Biochemist: The target is a CMP/dCMP-type deaminase domain-containing protein from Acinetobacter.

Target sequence: MITTKHIAMYVAEQIARKSNCQKRKVAFVVFNQHRILAAGVNQHSEDMPCKCVTGIHDQHVKHAEIAVLERNTFRPEDEAQAVVTYAPCLNCADRISQSNIHAVYIKHTKHVLGINHLTQQSIDTHQEWLTPMQRVQAAWLAKNMKLADCERFLL

Starting minibinder: QDENEPYDPERAERDAREIVDLIEIIGDSGRPDRWAEFEQAFERLLARTGGNFSNRSYRELLAVARALA

This is the structural model for those sequences.
Amino acid sequence: MITTKHIAMYVAEQIARKSNCQKRKVAFVVFNQHRILAAGVNQHSEDMPCKCVTGIHDQHVKHAEIAVLERNTFRPEDEAQAVVTYAPCLNCADRISQSNIHAVYIKHTKHVLGINHLTQQSIDTHQEWLTPMQRVQAAWLAKNMKLADCERFLL
Amino acid sequence: QDENEPYDPERAERDAREIVDLIEIIGDSGRPDRWAEFEQAFERLLARTGGNFSNRSYRELLAVARALA
């Protein structure tokens, strides 16, 4: 049986497809054991083409984590956790550490600076890569509303 | 009978991704009878395998999903 973190990661993978960044589509989903609390993706400015293809750091990309955390506050009693499809940068990790999020699950863990910061802040930090079975189960449960209220938070 | 088939994780991943896409189609179809048939097939396969899908398991579920989409 899969758990809420697996469903949250599945949702993150699905909504990441909605990012307009052509090189790296990132989703950040905040959840607890009952429901999804907030979700967002990285966004490129609508007036400028994505520069990620050229290997140049694009200053016009708002990170998924910032998009969510600037619009949402969480209390300790929310018992908030998060999934993110790529390891957060140091700035995003610092913002997460200030947001009452006690665990972070990360699919792609290549970049370690943010991960190390989260660990230093005593945030439970793990790699989470869905198996084919977990992805099928998560898709089925999301359509059946087996995770309470999850459909109202799908973008 | 192909229980001795070597597990191919890349094939499982491809088949699972197609199953997920078809789940979205079936779920959005407005046909609760088709959704119920998919659910029943999935639950039977889970019971038979204990959740330990082989490549054959994914192929069986994919065939059901294709028929119902």
């Amino acid at each position: 049986m899969i758990t809420t973190k697996h469903i949250a990661m599945y949702v993150a993978e699905q909504i990441a497809r909605k990012s307009n960044c052509q090189k790296r589509k990132v989703a950040f989903v905040v959840f607890n054991q009952h429901r999804i609390l907030a979700a967002g993706v990285n966004q490129h400015s609508e007036d400028m083409p994505c520069k990620c293809v050229t290997g140049i750091h694009d200053q016009h990309v708002k990170h998924a984590e910032i998009a969510v955390l600037e619009r949402n506050t969480f209390r300790p009693e929310d018992e908030a956790q998060a999934v993110v499809t790529y390891a957060p940068c140091l700035n995003c990790a610092d913002r997460i550490s200030q947001s009452n999020i006690h665990a972070v699950y990360i699919k792609h863990t290549k970049h370690v600076l943010g991960i190390n910061h989260l660990t230093q802040q005593s945030i439970d930090t793990h790699q989470e890569w869905l198996t084919p079975m977990q992805r099928v189960q998560a898709a089925w449960l999301a359509k059946n509303m087996k995770l309470a209220d999850c459909e109202r938070f799908l973008l | 009978q192909d229980e001795n088939e070597p597990y191919d994780p890349e094939r499982a991943e491809r088949d699972a991704r197609e199953i997920v896409d078809l789940i979205e189609i079936i779920g959005d179809s407005g046909r609760p009878d088709r959704w119920a048939e998919f659910e029943q097939a999935f639950e039977r396969l889970l019971a038979r395998t204990g959740g330990n899908f082989s490549n054959r398991s994914y192929r069986e579920l994919l065939a059901v999903a294709r028929a119902l989409a």

Structural biologist: Every structure here is predicted, and every binding outcome is inferred from those structures, not measured.

Biochemist: What does E39L do to the binder?

Structural biologist: E39, in helix 2, rests against target W140. With leucine, the design is predicted to bind worse. It has no reliable placement on the target, so I can only suggest that a polar group is useful beside that ring.

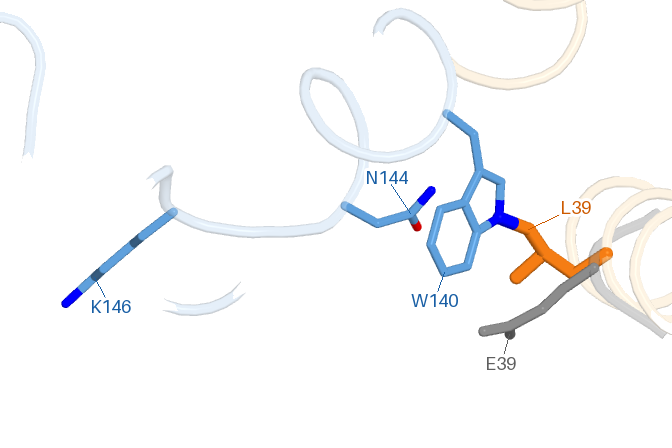
E39L near target W140, N144 and K146, with the old side chain gray, the new one orange and target residues blue. The close-ups each come from a single predicted structure, whose polar contacts are dashed; the text counts only contacts that most of the models share.

Biochemist: And I23Y, in helix 1?

Structural biologist: I23 touches target A139. Predicted affinity is lower than for the start, and the binding mode is uncertain. Tyrosine may be too bulky here.

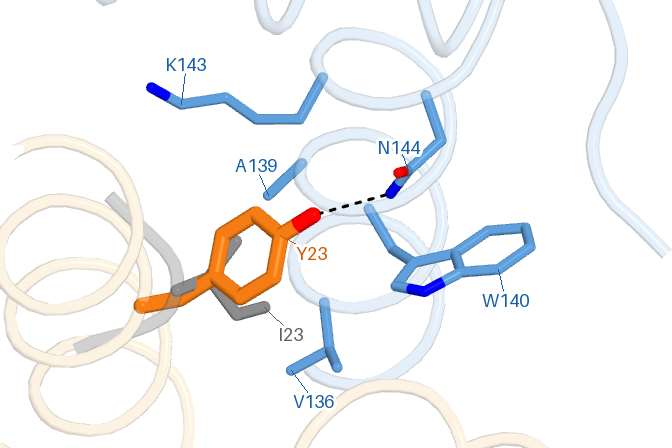
I23Y beside target V136, A139, W140 and K143.

Biochemist: What about E13F+F42E?

Structural biologist: Binder E13 forms a salt bridge with target R135, while F42 covers target M133, V136, Q137 and W140. The calculation disfavors the pair and gives no dependable complex. Burying a charge in that largely nonpolar patch is probably costly, though neither change is isolated.

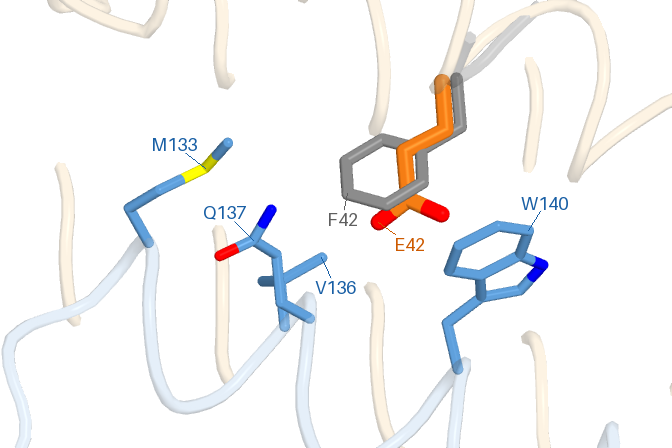
F42E overlaid on the starting pose, with target M133, V136, Q137 and W140.

Biochemist: How does I19W+I23L fare?

Structural biologist: These isoleucines meet target V136 and A139, respectively. The variant is expected to be a weaker binder, and its contacts are unresolved. Both replacements are hydrophobic, so shape may matter too.

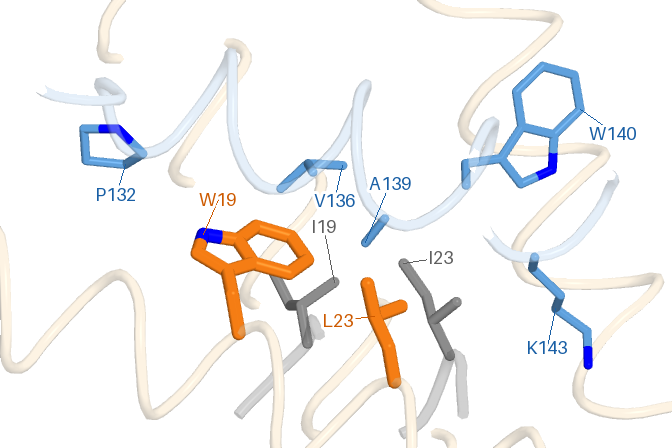
I19W+I23L near target P132, V136, A139 and W140.

Biochemist: And I23M+G51W?

Structural biologist: I23 sits against target A139, and G51, in a binder loop, only grazes target M133. Predicted affinity is lower. Without a trustworthy arrangement of the chains, I cannot tell which change is responsible.

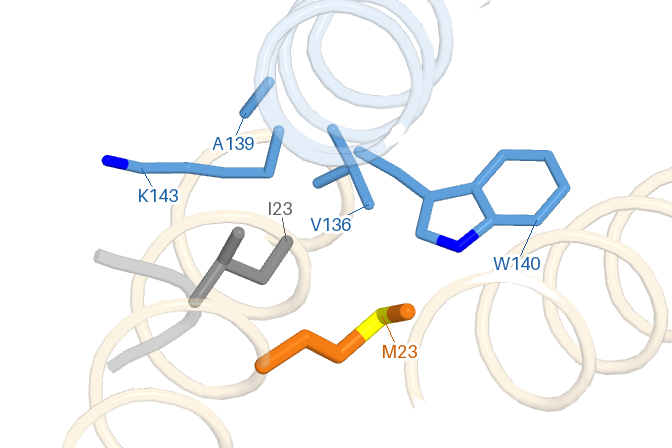
I23M overlaid on the starting pose, with target V136, A139 and W140.

Biochemist: What happens with F53M+Y58V?

Structural biologist: The loop's F53 and helix 3's Y58 both touch target M133. Y58 also hydrogen-bonds to its backbone and contacts target P132. The variant is predicted to bind worse, with no clear placement. Valine cannot make that side-chain bond, and losing either ring could also matter.

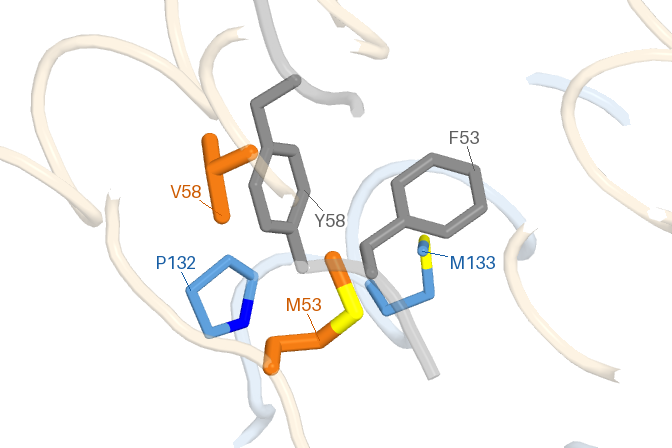
F53M+Y58V beside target P132 and M133.

Biochemist: What about V20M?

Structural biologist: V20, in helix 1, nestles among target Y10, R135, V136 and A139. Methionine is disfavored by the calculation. The geometry is uncertain, but a longer side chain plausibly crowds this spot.

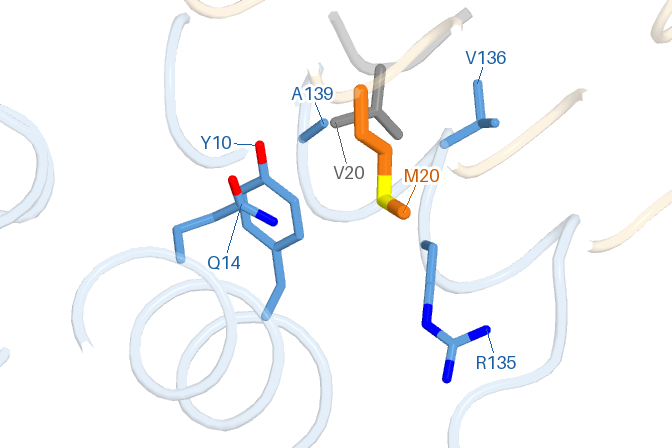
V20M among target Y10, R135, V136 and A139.

Biochemist: And E24W?

Structural biologist: E24, also in helix 1, hydrogen-bonds to target Y10 and forms a salt bridge with target K143. This variant is predicted to bind far better and replaces the start as the reference, the best design so far. Tryptophan keeps a bond to Y10 and lies against target K143, E151 and L154. Elsewhere, binder E39 gains a hydrogen bond to target W140, while binder F38 loses touch with it. Broader packing may outweigh the lost salt bridge in this sequence.

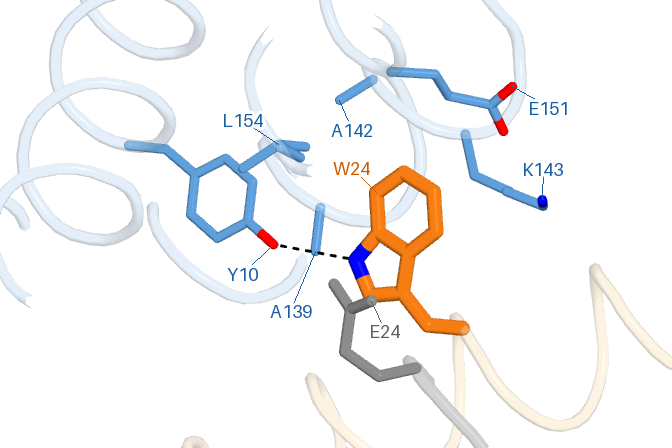
E24W with target Y10, K143, E151 and L154.

Biochemist: What does adding V20A+E39T do?

Structural biologist: V20 contacts target Y10, R135, V136 and A139, and E39 now hydrogen-bonds to target W140 and N144. Predicted affinity is higher, making this the reference. A20 still touches Y10 and R135, and its backbone bonds to Y10, which loses its bond to binder W24. T39 retains packing and a hydrogen bond with W140. Binder A12 reaches target P132, and binder E13 bonds to target W129. Smaller side chains may let the helices settle differently, but neither change can take the credit alone.

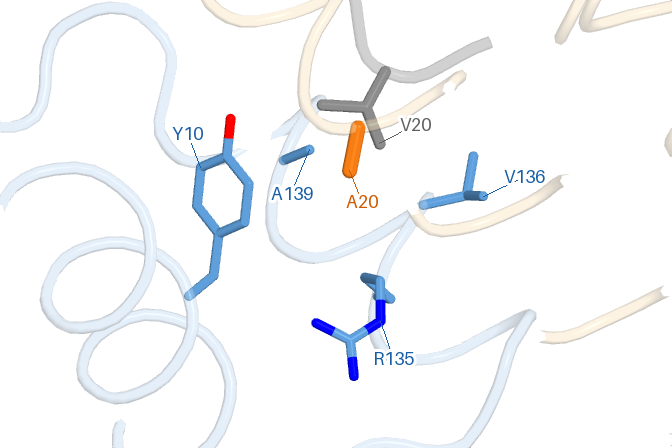
V20A among target Y10, R135, V136 and A139.

Biochemist: How about A20Q+D21E?

Structural biologist: A20 meets target Y10 and R135, while D21 hydrogen-bonds to target Q14 and pairs with target R17. The variant is expected to be a weaker binder than the reference. Q20 keeps only R135, and E21 keeps the salt bridge without the Q14 bond. The longer side chains may fit less snugly.

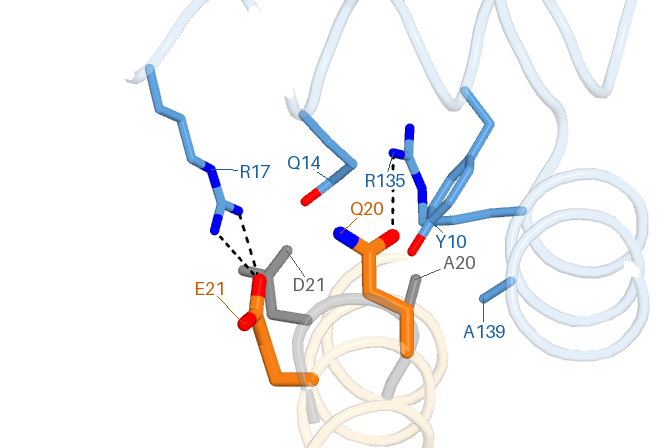
A20Q+D21E with target Y10, Q14, R17 and R135.

Biochemist: And A16F?

Structural biologist: A16, in helix 1, lies against target P132. Predicted affinity is far lower, and no convincing complex emerges. There is probably room for a methyl group but not a ring.

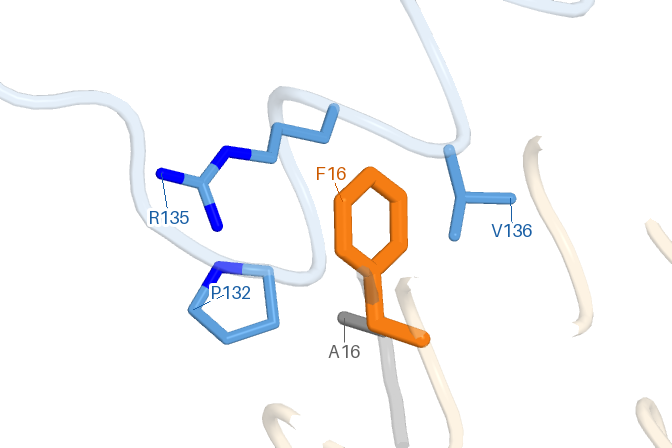
A16F near target P132, R135 and V136.

Biochemist: What does F42V do?

Structural biologist: From helix 2, F42 spans target M133, V136, Q137 and W140. The variant is predicted to bind worse. Valine reaches only W140, suggesting that this patch needs a broad side chain as well as a nonpolar one.

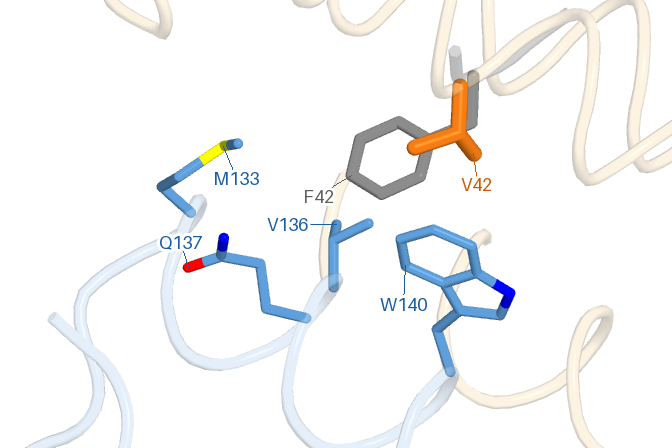
F42V facing target M133, V136, Q137 and W140.

Biochemist: What about W24E, restoring the glutamate?

Structural biologist: In the current reference, W24 leans on target Y10 and Q14. The reversal is favored by the calculation and becomes the reference. E24 recovers its hydrogen bond to Y10 and its salt bridge with target K143, and binder R17 pairs with target E13, although some hydrogen bonds elsewhere disappear. Tryptophan's earlier advantage apparently depends on its surroundings: alongside A20 and T39, it no longer makes its original set of contacts.

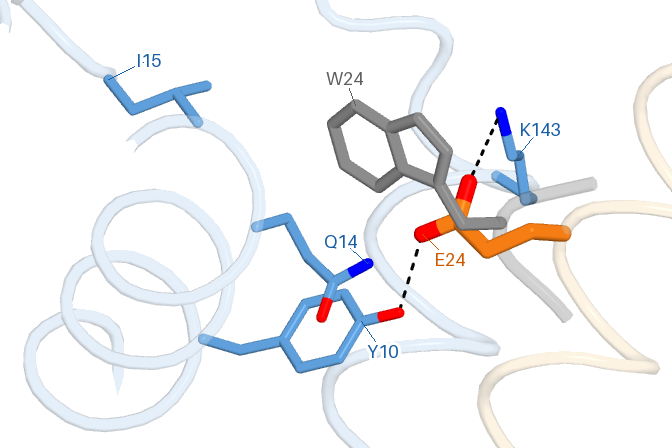
W24E with target Y10, Q14 and K143.

Biochemist: How does D28E+F38E compare?

Structural biologist: D28 forms a salt bridge with target K143, and F38 touches target W140 in this reference. The variant is expected to be a much weaker binder and cannot be placed reliably. A charge replacing the ring beside W140 could be responsible, as could the longer acid at 28.

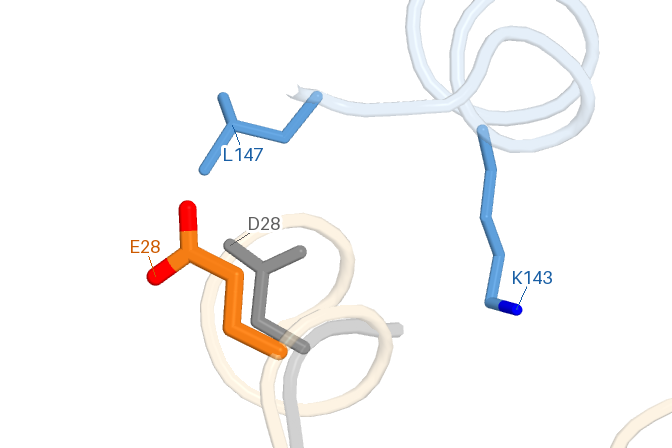
D28E near target K143 and L147.

Biochemist: And A12Y+W35N?

Structural biologist: A12 touches target P132. W35, in helix 2, lies against target W140 and K143 and hydrogen-bonds to target N144. The calculation strongly disfavors the pair. Y12 still touches P132, and N35 keeps the N144 bond but loses the packing. That points to the missing indole ring, though the tyrosine may contribute.

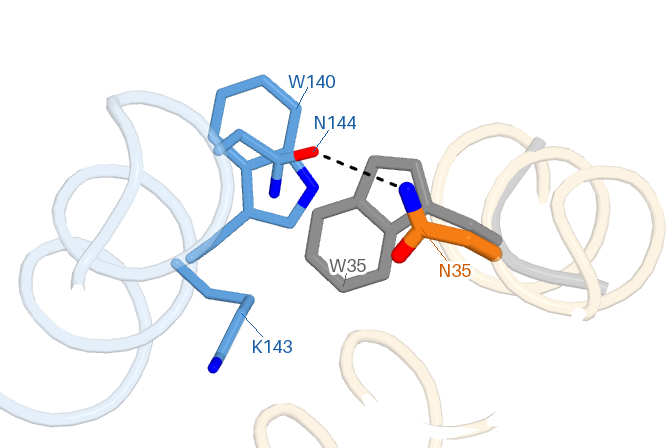
W35N beside target W140, K143 and N144.

Biochemist: What happens with A16E?

Structural biologist: A16 still rests on target P132. This variant is predicted to bind far worse, with no credible docking arrangement. Since phenylalanine fares similarly despite its different chemistry, limited space is the simplest inference.

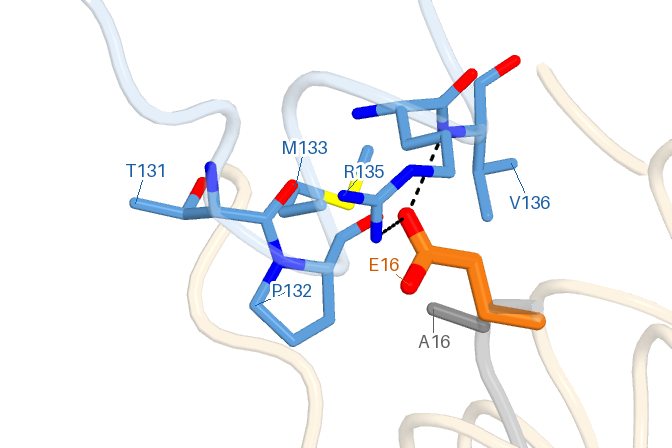
A16E near target T131, P132, R135 and V136.

Biochemist: And R17M+I23K?

Structural biologist: Binder R17 pairs with target E13 and touches target R135, despite the nearby positive charges of R135 and target K107. I23 contacts target A139 and W140. Predicted affinity is much lower, and the new contacts are uncertain. Losing the salt bridge or putting lysine against a nonpolar surface could outweigh any relief from repulsion.

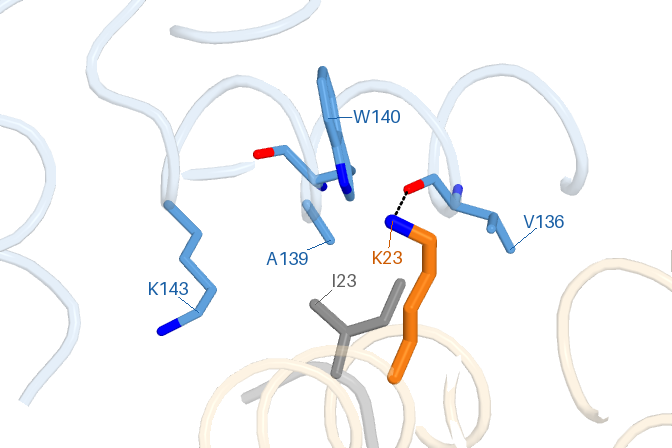
I23K among target V136, A139, W140 and K143.

Biochemist: Which design comes out best overall?

Structural biologist: The one carrying V20A+E39T, with glutamate back at 24. It is predicted to bind far better than the start, and its interface is modelled with confidence.

Its sequence: QDENEPYDPERAERDAREIADLIEIIGDSGRPDRWAEFTQAFERLLARTGGNFSNRSYRELLAVARALA

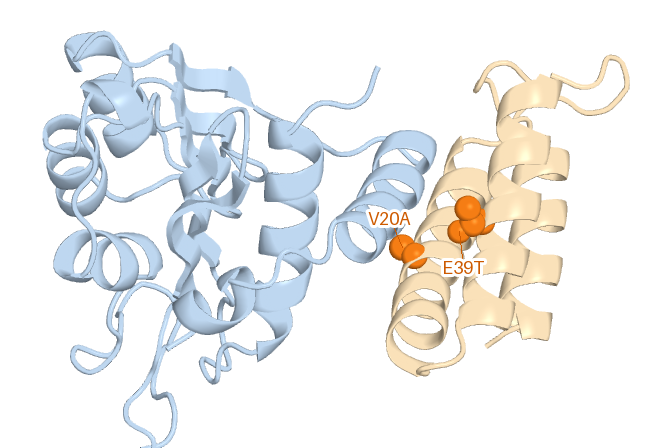
The final complex, with the target pale blue, the binder pale orange and the V20A+E39T side chains as orange spheres.

Biochemist: So what does this target want from a binder?

Structural biologist: The predictions favor nonpolar cover over the target's helical surface from P132 to W140. Binder F42 spans that patch, W35 and F38 meet W140, I19 and I23 cover V136 and A139, and L46, F53 and Y58 gather around M133. Beside this core, they favor small residues: alanine at binder position 16, and alanine at 20 together with threonine at 39, which can hydrogen-bond to W140.

Around the edge, the preferred design matches charges: binder E24 and D28 with target K143, binder D21 with target R17, and binder R17 with target E13. Position 24 can favor tryptophan or glutamate, so it deserves another look whenever other interface residues change.

The predictions argue against larger side chains at 16 or 20, leucine at 39, tyrosine at 23 and shrinking F42. Less directly, since those changes come in pairs, they also discourage putting charges into the core or removing its other aromatic rings.